# Editing a minibinder against a Rhodothermus exonuclease

The surface this binder covers is a patch of helices and loops, where aromatic and leucine side chains lie among positively charged ones. It belongs to a Rhodothermus protein described as exonuclease RNase T and DNA polymerase III, possibly a single domain of it. All structures here are computed, and every effect on binding is a prediction drawn from the modelled interface, with nothing measured.

The target: MPLEVAPLLFFDVETSGLRPDRGAAIVELALLGAREPLLLWKGTSAQRLQRAQFRELFAHVREGVIVGHNLRFDFWFVTYEAGRLGLAVPPIRFIDTLGLARRLLPEQADYRLVALLHALGIEPDKPLHTAVADAQATRALFWKLVERGKLRTLADAGMKQLTWTHR

The starting binder, 84 residues long: DTDFEAELDEEGRANIRRRRGSSLNLKGYVSDDGILRIFSADNNEVLVEPPVLASDREDLIEAIAEFAEAIVLEMIKRGEYKDN

Computed backbone of the complex, before any changes:
């Protein structure tokens, strides 16, 4: 599938800590389409995502390809929180810009989002470290990597799929 | 491709090391339920328990390395990886 018509969903979460099994929670979530936000949420460890927000997220996930930076961390929190609510997580098709950057920029010393933006001359519209700002920056990074690598298809971008075990 | 690699033994235990820079003392394993656990080799503290399904052994080894990298990058972002 050509990238210019692919259903790309730029995704980031911010969490209150490292460990969802030790009380950390998703406190911000952003899901962006090509130009428009599709799902934005902000809360706290006491005001967590609910079934309705996850159902909306998963409706998009079933139809799209998640693009994000360091997505396996985000997916841990998503699967943990959805599992706590008794929700099944659908298969997730995704492109991780971390892995894509390692493939296309193998001489880069630092693959954190902020370092890659700096190395590629991308100035974010807003300060980083919110879910919206980081998702927007990841969208800019992704298209810069596509241009640099002359990538045309989802396969060229290294799209993978994760499926989940839930009990 | 990741900054980490993993070697999985016949009992499902993984040794995880960084390709560049200082080594991390990480170990991992996959439970019978398919749950990947990554923990500090120094104190056996569990760091990650994502529910992962892999299609074959190579996919599983790659997933272990990618989750280990994801955790370390987040620890660095939060300042939790640096020496005290």

The binder meets the target mainly through its first helix, its fifth strand and nearby loops. Every edit is to the binder, and each trial is compared with the reference, the best design up to that point.

## 1. V46I, V48P and E74A

What happens when a loop, the strand and the helix change together, through V46I, V48P and E74A? The design comes out behind in the prediction and is dropped.

In the reference, the backbone of V46 hydrogen-bonds to target R19, V48 rests on target W76, and E74 lies against target L18 and F73. The variant cannot be placed reliably, so its contacts are unknown. Proline may distort the strand and alanine may leave a gap, but neither can be singled out.

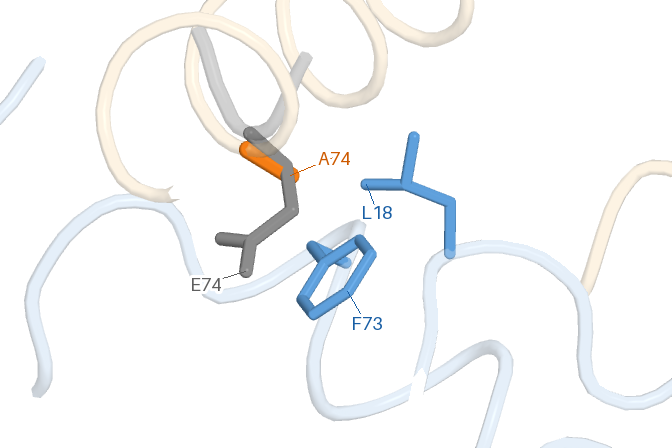
E74A is shown with target L18 and F73, the old side chain in gray, the new one in orange and target residues in blue. In every panel, a dashed line is a polar contact in that particular model; some don't hold up in repeat predictions, and the text doesn't count them.

## 2. D1L

Does a hydrophobic first residue, D1L, make a difference? It is predicted to be neutral, and the reference stands.

The aspartate only grazes target G99 and R102, and the leucine only grazes R102. A residue so loosely engaged probably has little to win or lose.

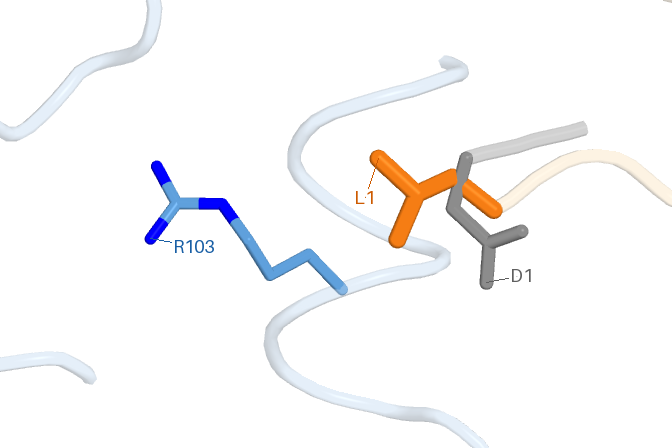
D1L is shown with target R103.

## 3. E69D

What does E69D do, keeping a charge in the helix while shortening its reach? It is predicted to stabilize the complex and becomes the reference.

E69 touches target L98 and forms a salt bridge with target R102. Aspartate keeps the bridge and gives up L98, while binder L73 gains contact with target Y111 and R112, and binder D1 with target R103. The shorter acid may hold the arginine with less flexibility while letting its neighbours settle closer.

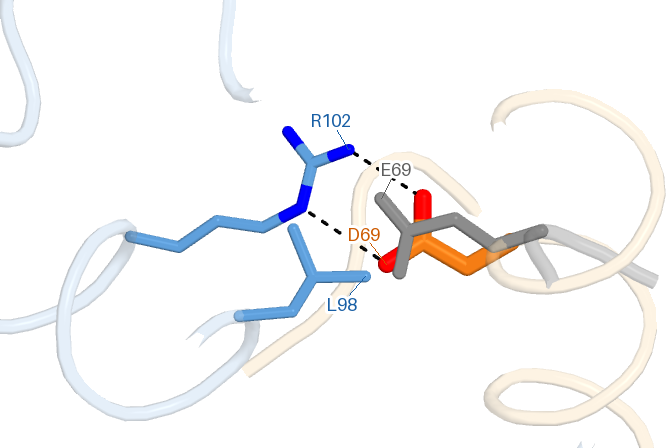
E69D is shown with target L98 and R102.

## 4. P51E, L53T and E74H

How does the binder respond to the polar replacements P51E, L53T and E74H? The result is a large predicted loss, and none is kept.

Beforehand, P51 and L53 both lean on target W164, L53 also meets target T163, and E74 covers target L18 and F73. Afterwards the model finds no trustworthy arrangement for the complex. Both unplaceable variants so far replace E74, which suggests it matters, although each carries other edits.

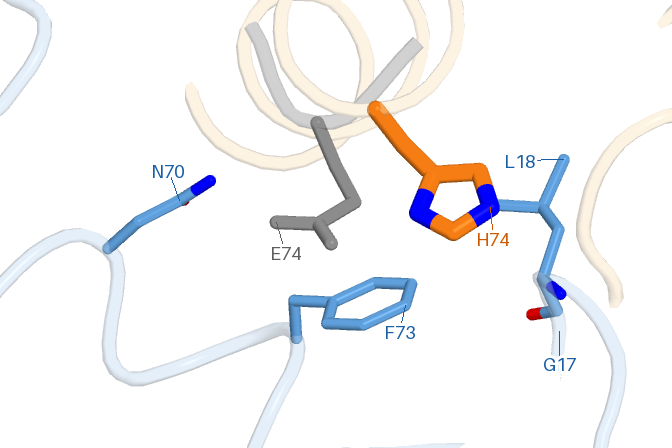
E74H is shown with target G17, L18, N70 and F73.

## 5. E49P

What follows from a proline in the strand, E49P? The edit is predicted to destabilize the complex and is set aside.

E49 forms a salt bridge with target R19 but also sits near the like charge of target D21. Proline removes both interactions and merely brushes target W76. Nearby, binder V48 trades its packing against W76 for a backbone hydrogen bond, and binder L53 leaves target W164. Proline lacks an amide hydrogen and restricts the backbone, so a distorted strand is a plausible cause.

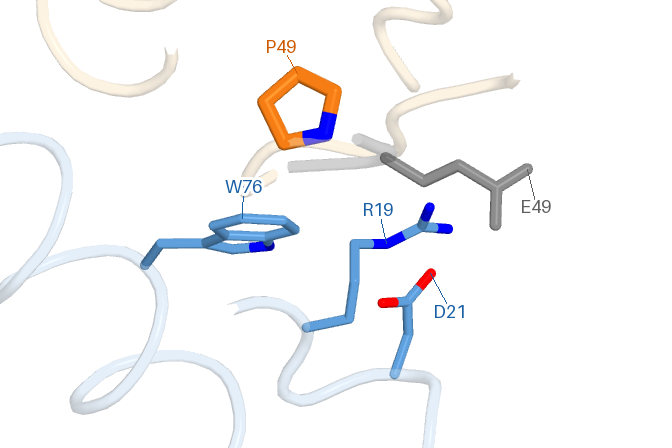
E49P is shown with target R19, D21 and W76.

## 6. E49R and L73M

And if that charge is reversed with E49R, alongside L73M in the helix? The pair is predicted to be deleterious, so the reference stays.

Arginine might be expected to pair with target D21, yet it only skims target W76. The salt bridge to target R19 disappears, as does the hydrogen bond from binder V46 to R19. Methionine retains the leucine's contacts with target L98 and R112 but loses Y111. Either edit could be responsible.

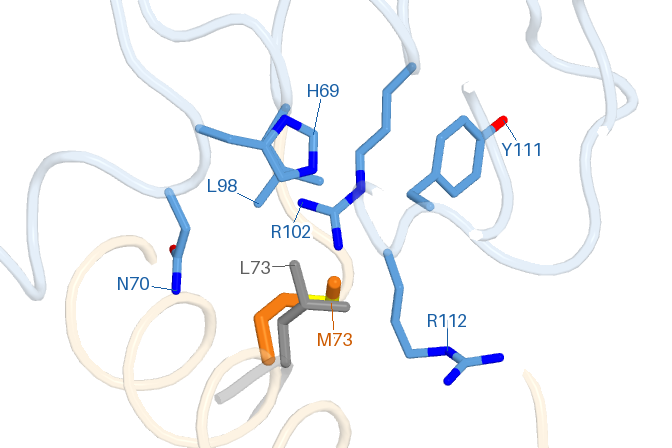
L73M is shown with target H69, N70, L98, R102, Y111 and R112.

## 7. L53E, I76E and R78N

Where do L53E, I76E and R78N take the design? It falls far behind in the prediction and is discarded.

R78 hydrogen-bonds to target T15 and lies along target G17 and L18, whereas the short asparagine scarcely reaches L18. E53 leaves target T163, stays against W164 and hydrogen-bonds to T165. Binder position 76 has only glancing contact with target R112 either way. Losing the arginine's reach is a likely cost, though no trial tests it alone.

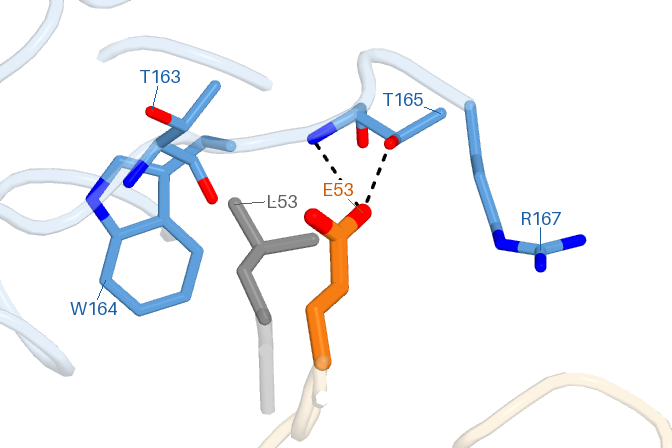
L53E is shown with target T163, W164, T165 and R167.

## 8. D32P and L73Y

What comes of D32P in a loop together with L73Y in the helix? They bring a large predicted gain, and both enter the reference.

Binder position 32 has no lasting contact with the target before or after. Tyrosine at 73 keeps target L98 and R112, exchanges Y111 for N70, and adds a hydrogen bond to target H69. A ring tipped with a hydroxyl seems well suited to this partly greasy, partly polar site, although the proline could contribute by stiffening its loop.

Elsewhere, binder D3 gains a salt bridge with target R102, and binder E45 with target R19 and R22. Binder E49 loses its bridge to R19, so that pairing appears dispensable.

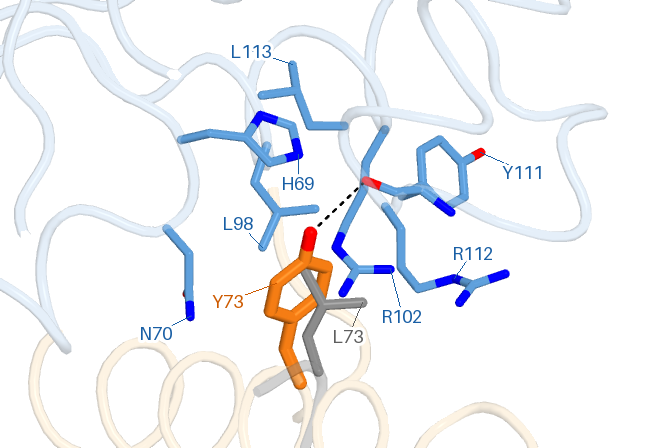
L73Y is shown with target H69, N70, L98, R102, Y111, R112 and L113.

## 9. P51F and L53E

How do an aromatic ring and an acid, P51F and L53E, fare near the strand's end? Together they are predicted to destabilize the complex, and neither is retained.

In this reference, P51 touches target T79 and hydrogen-bonds through its backbone to target T165, while the backbone of L53 bonds to target T163. F51 instead rests against target R167. E53 bonds to T165 but loses target W164 and the backbone link to T163. The edits may loosen the pairing between the two chains, but their shares cannot be separated.

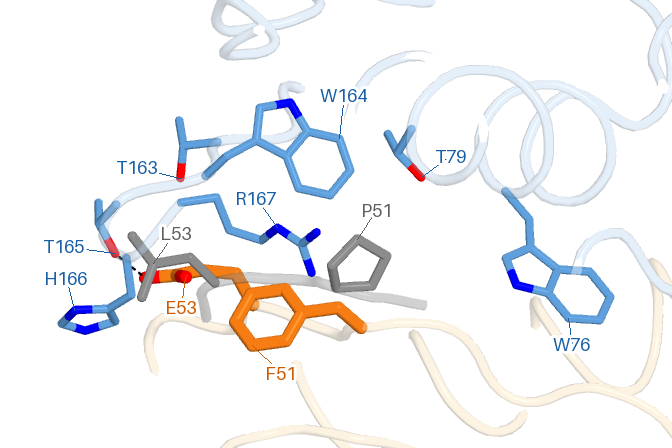
L53E and P51F are shown with target W76, T79, T163, W164, T165, H166 and R167.

## 10. P50V, P51D and E80L

What if P50V and P51D replace neighbouring prolines while E80L changes a loop? This design comes out ahead in the prediction, and all three edits are carried forward.

D51 exchanges the proline's contacts with target T79 and T165 for a salt bridge with target R167. V50, like its predecessor, hardly meets target W76. L80 lies against target L18 as the glutamate did, now with matching hydrophobic character. Binder F67 and A70 gain contact with target W76 and F73 respectively, while binder E45 loses its salt bridges. The new charge pair and the added hydrophobic packing may both help, but no edit is isolated.

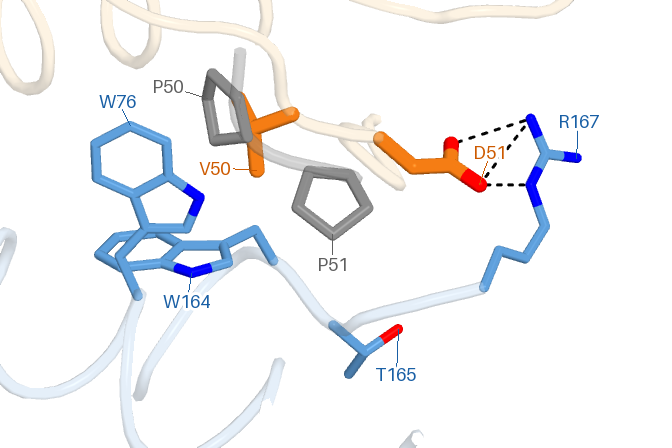
P51D and P50V are shown with target W76, W164, T165 and R167, with the old binder laid onto the new pose.

## 11. T2S

Does it matter when T2S removes a methyl group near the start of the chain? The prediction is essentially unchanged, and the edit is not kept.

Threonine and serine both sit at the fringe of target R102. A hydrogen bond appears between binder R20 and target Y111, without evident benefit.

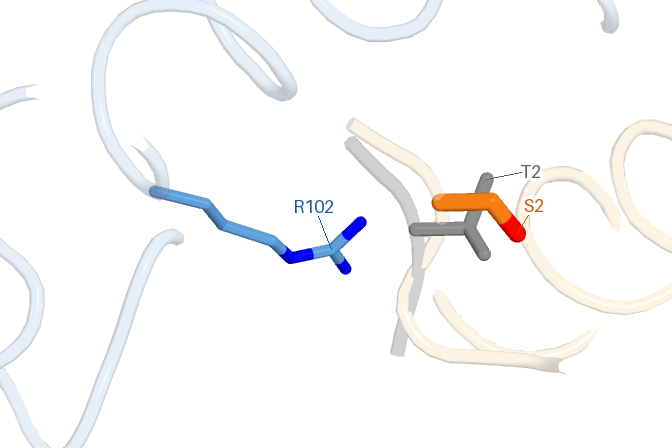
T2S is shown with target R102.

## 12. V46E

What is the effect of an acid in the loop before the strand, V46E? It is predicted to be neutral, leaving V46 in the reference.

The backbone hydrogen bond to target R19 survives, and glutamate adds salt bridges with target R19 and R22. It also approaches target D21. That repulsion, with the cost of shedding water from a charged group, may cancel the attraction.

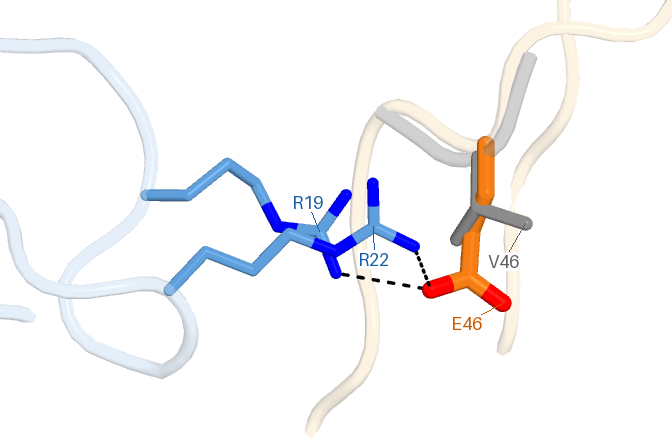
V46E is shown with target R19 and R22.

## 13. L53F

How does a larger hydrophobic residue, L53F, compare? It comes out level in the prediction and is not adopted.

Leucine now lies against target T165 and R167, while phenylalanine makes only light contact with target W164 and T165. Close packing here therefore seems unnecessary in this reference. The polar replacements at this position all came with other edits, so their own effects remain uncertain.

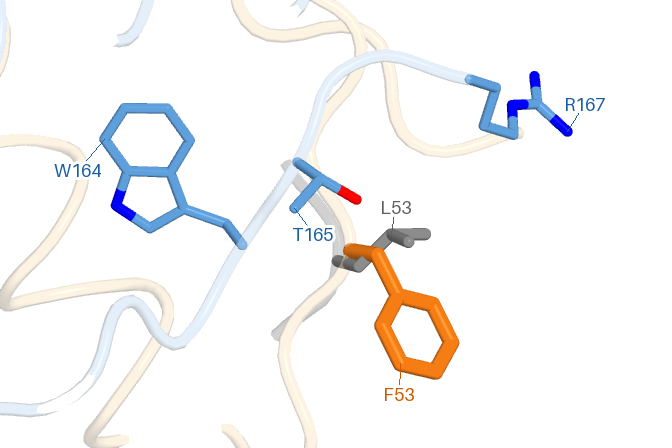
L53F is shown with target W164, T165 and R167.

## 14. F67V

What about a smaller hydrophobic residue in the helix, F67V? This is a predicted loss, and the phenylalanine stays.

F67 spans target W76 and W164, but valine reaches only W164. Binder A70 also loses its packing against target R72 and F73. The ring probably fills the space between the tryptophans and helps seat the helix, and new contacts from binder V50 and D51 do not compensate.

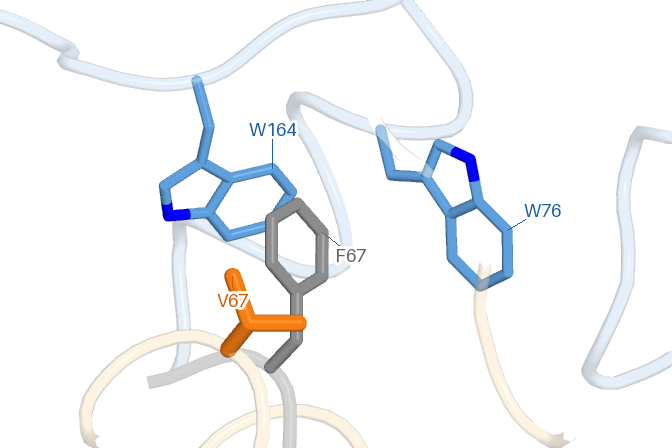
F67V is shown with target W76 and W164.

## 15. V46E and E49P

How do V46E and E49P behave in combination? They are predicted to be strongly deleterious and are dropped.

E46 keeps the backbone bond to target R19 but lacks the salt bridges it made alone. P49 removes the charge beside target D21 and makes only faint contacts. In the helix, binder A70 loses target F73, and binder I71 shifts from target L18 to W76. Since V46E alone is neutral in the prediction, suspicion falls on the proline, perhaps aggravated by the pairing. E49 has no salt bridge to lose in this reference, which again points toward the backbone.

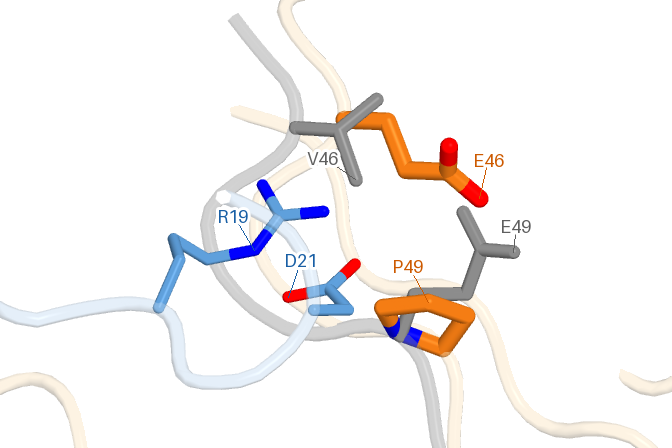
E49P and V46E are shown with target R19 and D21.

## 16. T2S, E49P and D51P

What results from combining T2S, E49P and D51P? The design ends up far behind in the prediction, and the reference holds.

S2 remains at the edge of target R102. P49 presses against target D21, while P51 loses the salt bridge to target R167 and has no steady partner. Binder I71 also leaves target L18. T2S alone changes little, so the prolines are the likelier cause, though earlier references accommodate P51.

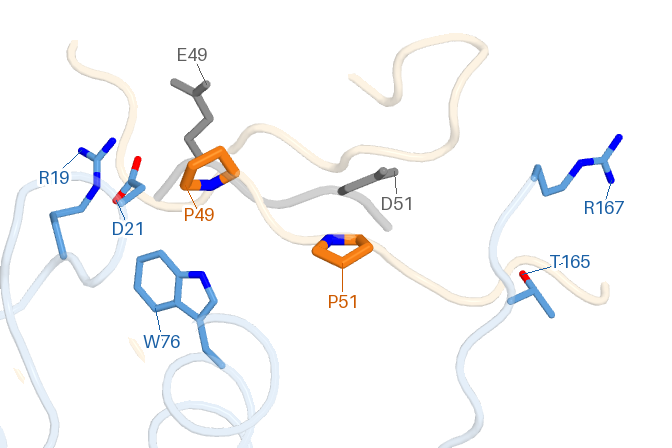
E49P and D51P are shown with target R19, D21, W76, T165 and R167.

## The resulting design

The best design overall comes from trial 10 and carries D32P, P50V, P51D, E69D, L73Y and E80L. It comes out far ahead of the start in the prediction, with a confidently modelled interface.

Its sequence: DTDFEAELDEEGRANIRRRRGSSLNLKGYVSPDGILRIFSADNNEVLVEVDVLASDREDLIEAIAEFADAIVYEMIKRGLYKDN

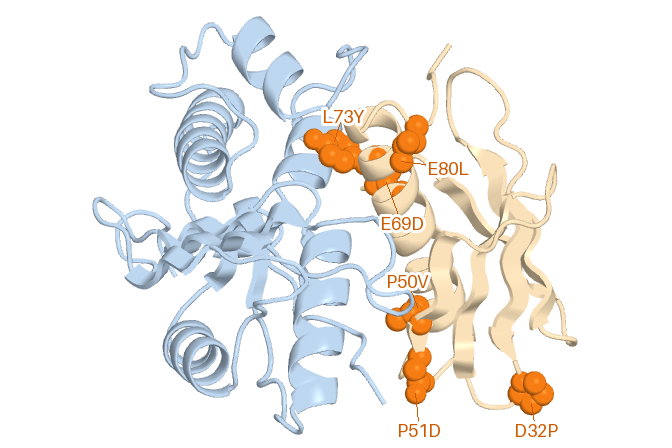
The whole final complex is shown with the target in pale blue, the binder in pale orange and side chains that differ from the start as orange spheres.

## What this target wants from a binder

The predictions favor a helix that combines aromatic packing with well-placed acids. Single edits support a large ring at binder position 67, against target W76 and W164, and a short acid at 69, paired with target R102. Tyrosine at 73 is favored as part of a pair of edits, and in the final model it packs among target H69, N70, L98 and R112 while hydrogen-bonding to the backbone of L113.

Support for the remaining positions comes from grouped edits or contacts alone. Binder E62, E66 and D51 pair with target K160, R72 and R167 respectively. Binder V48 covers target W76, and A70 and E74 cover target F73. Binder I71, R78 and L80 gather around target L18, with the long arginine also reaching target T15.

The predictions argue against proline at binder position 49 and against shrinking F67, and they suggest caution in replacing E74 or R78. Positions 1, 2, 46 and 53 each tolerate the single edit tried, and extra salt bridges beside the target's mixed charges at R19, D21 and R22 bring no predicted gain by themselves.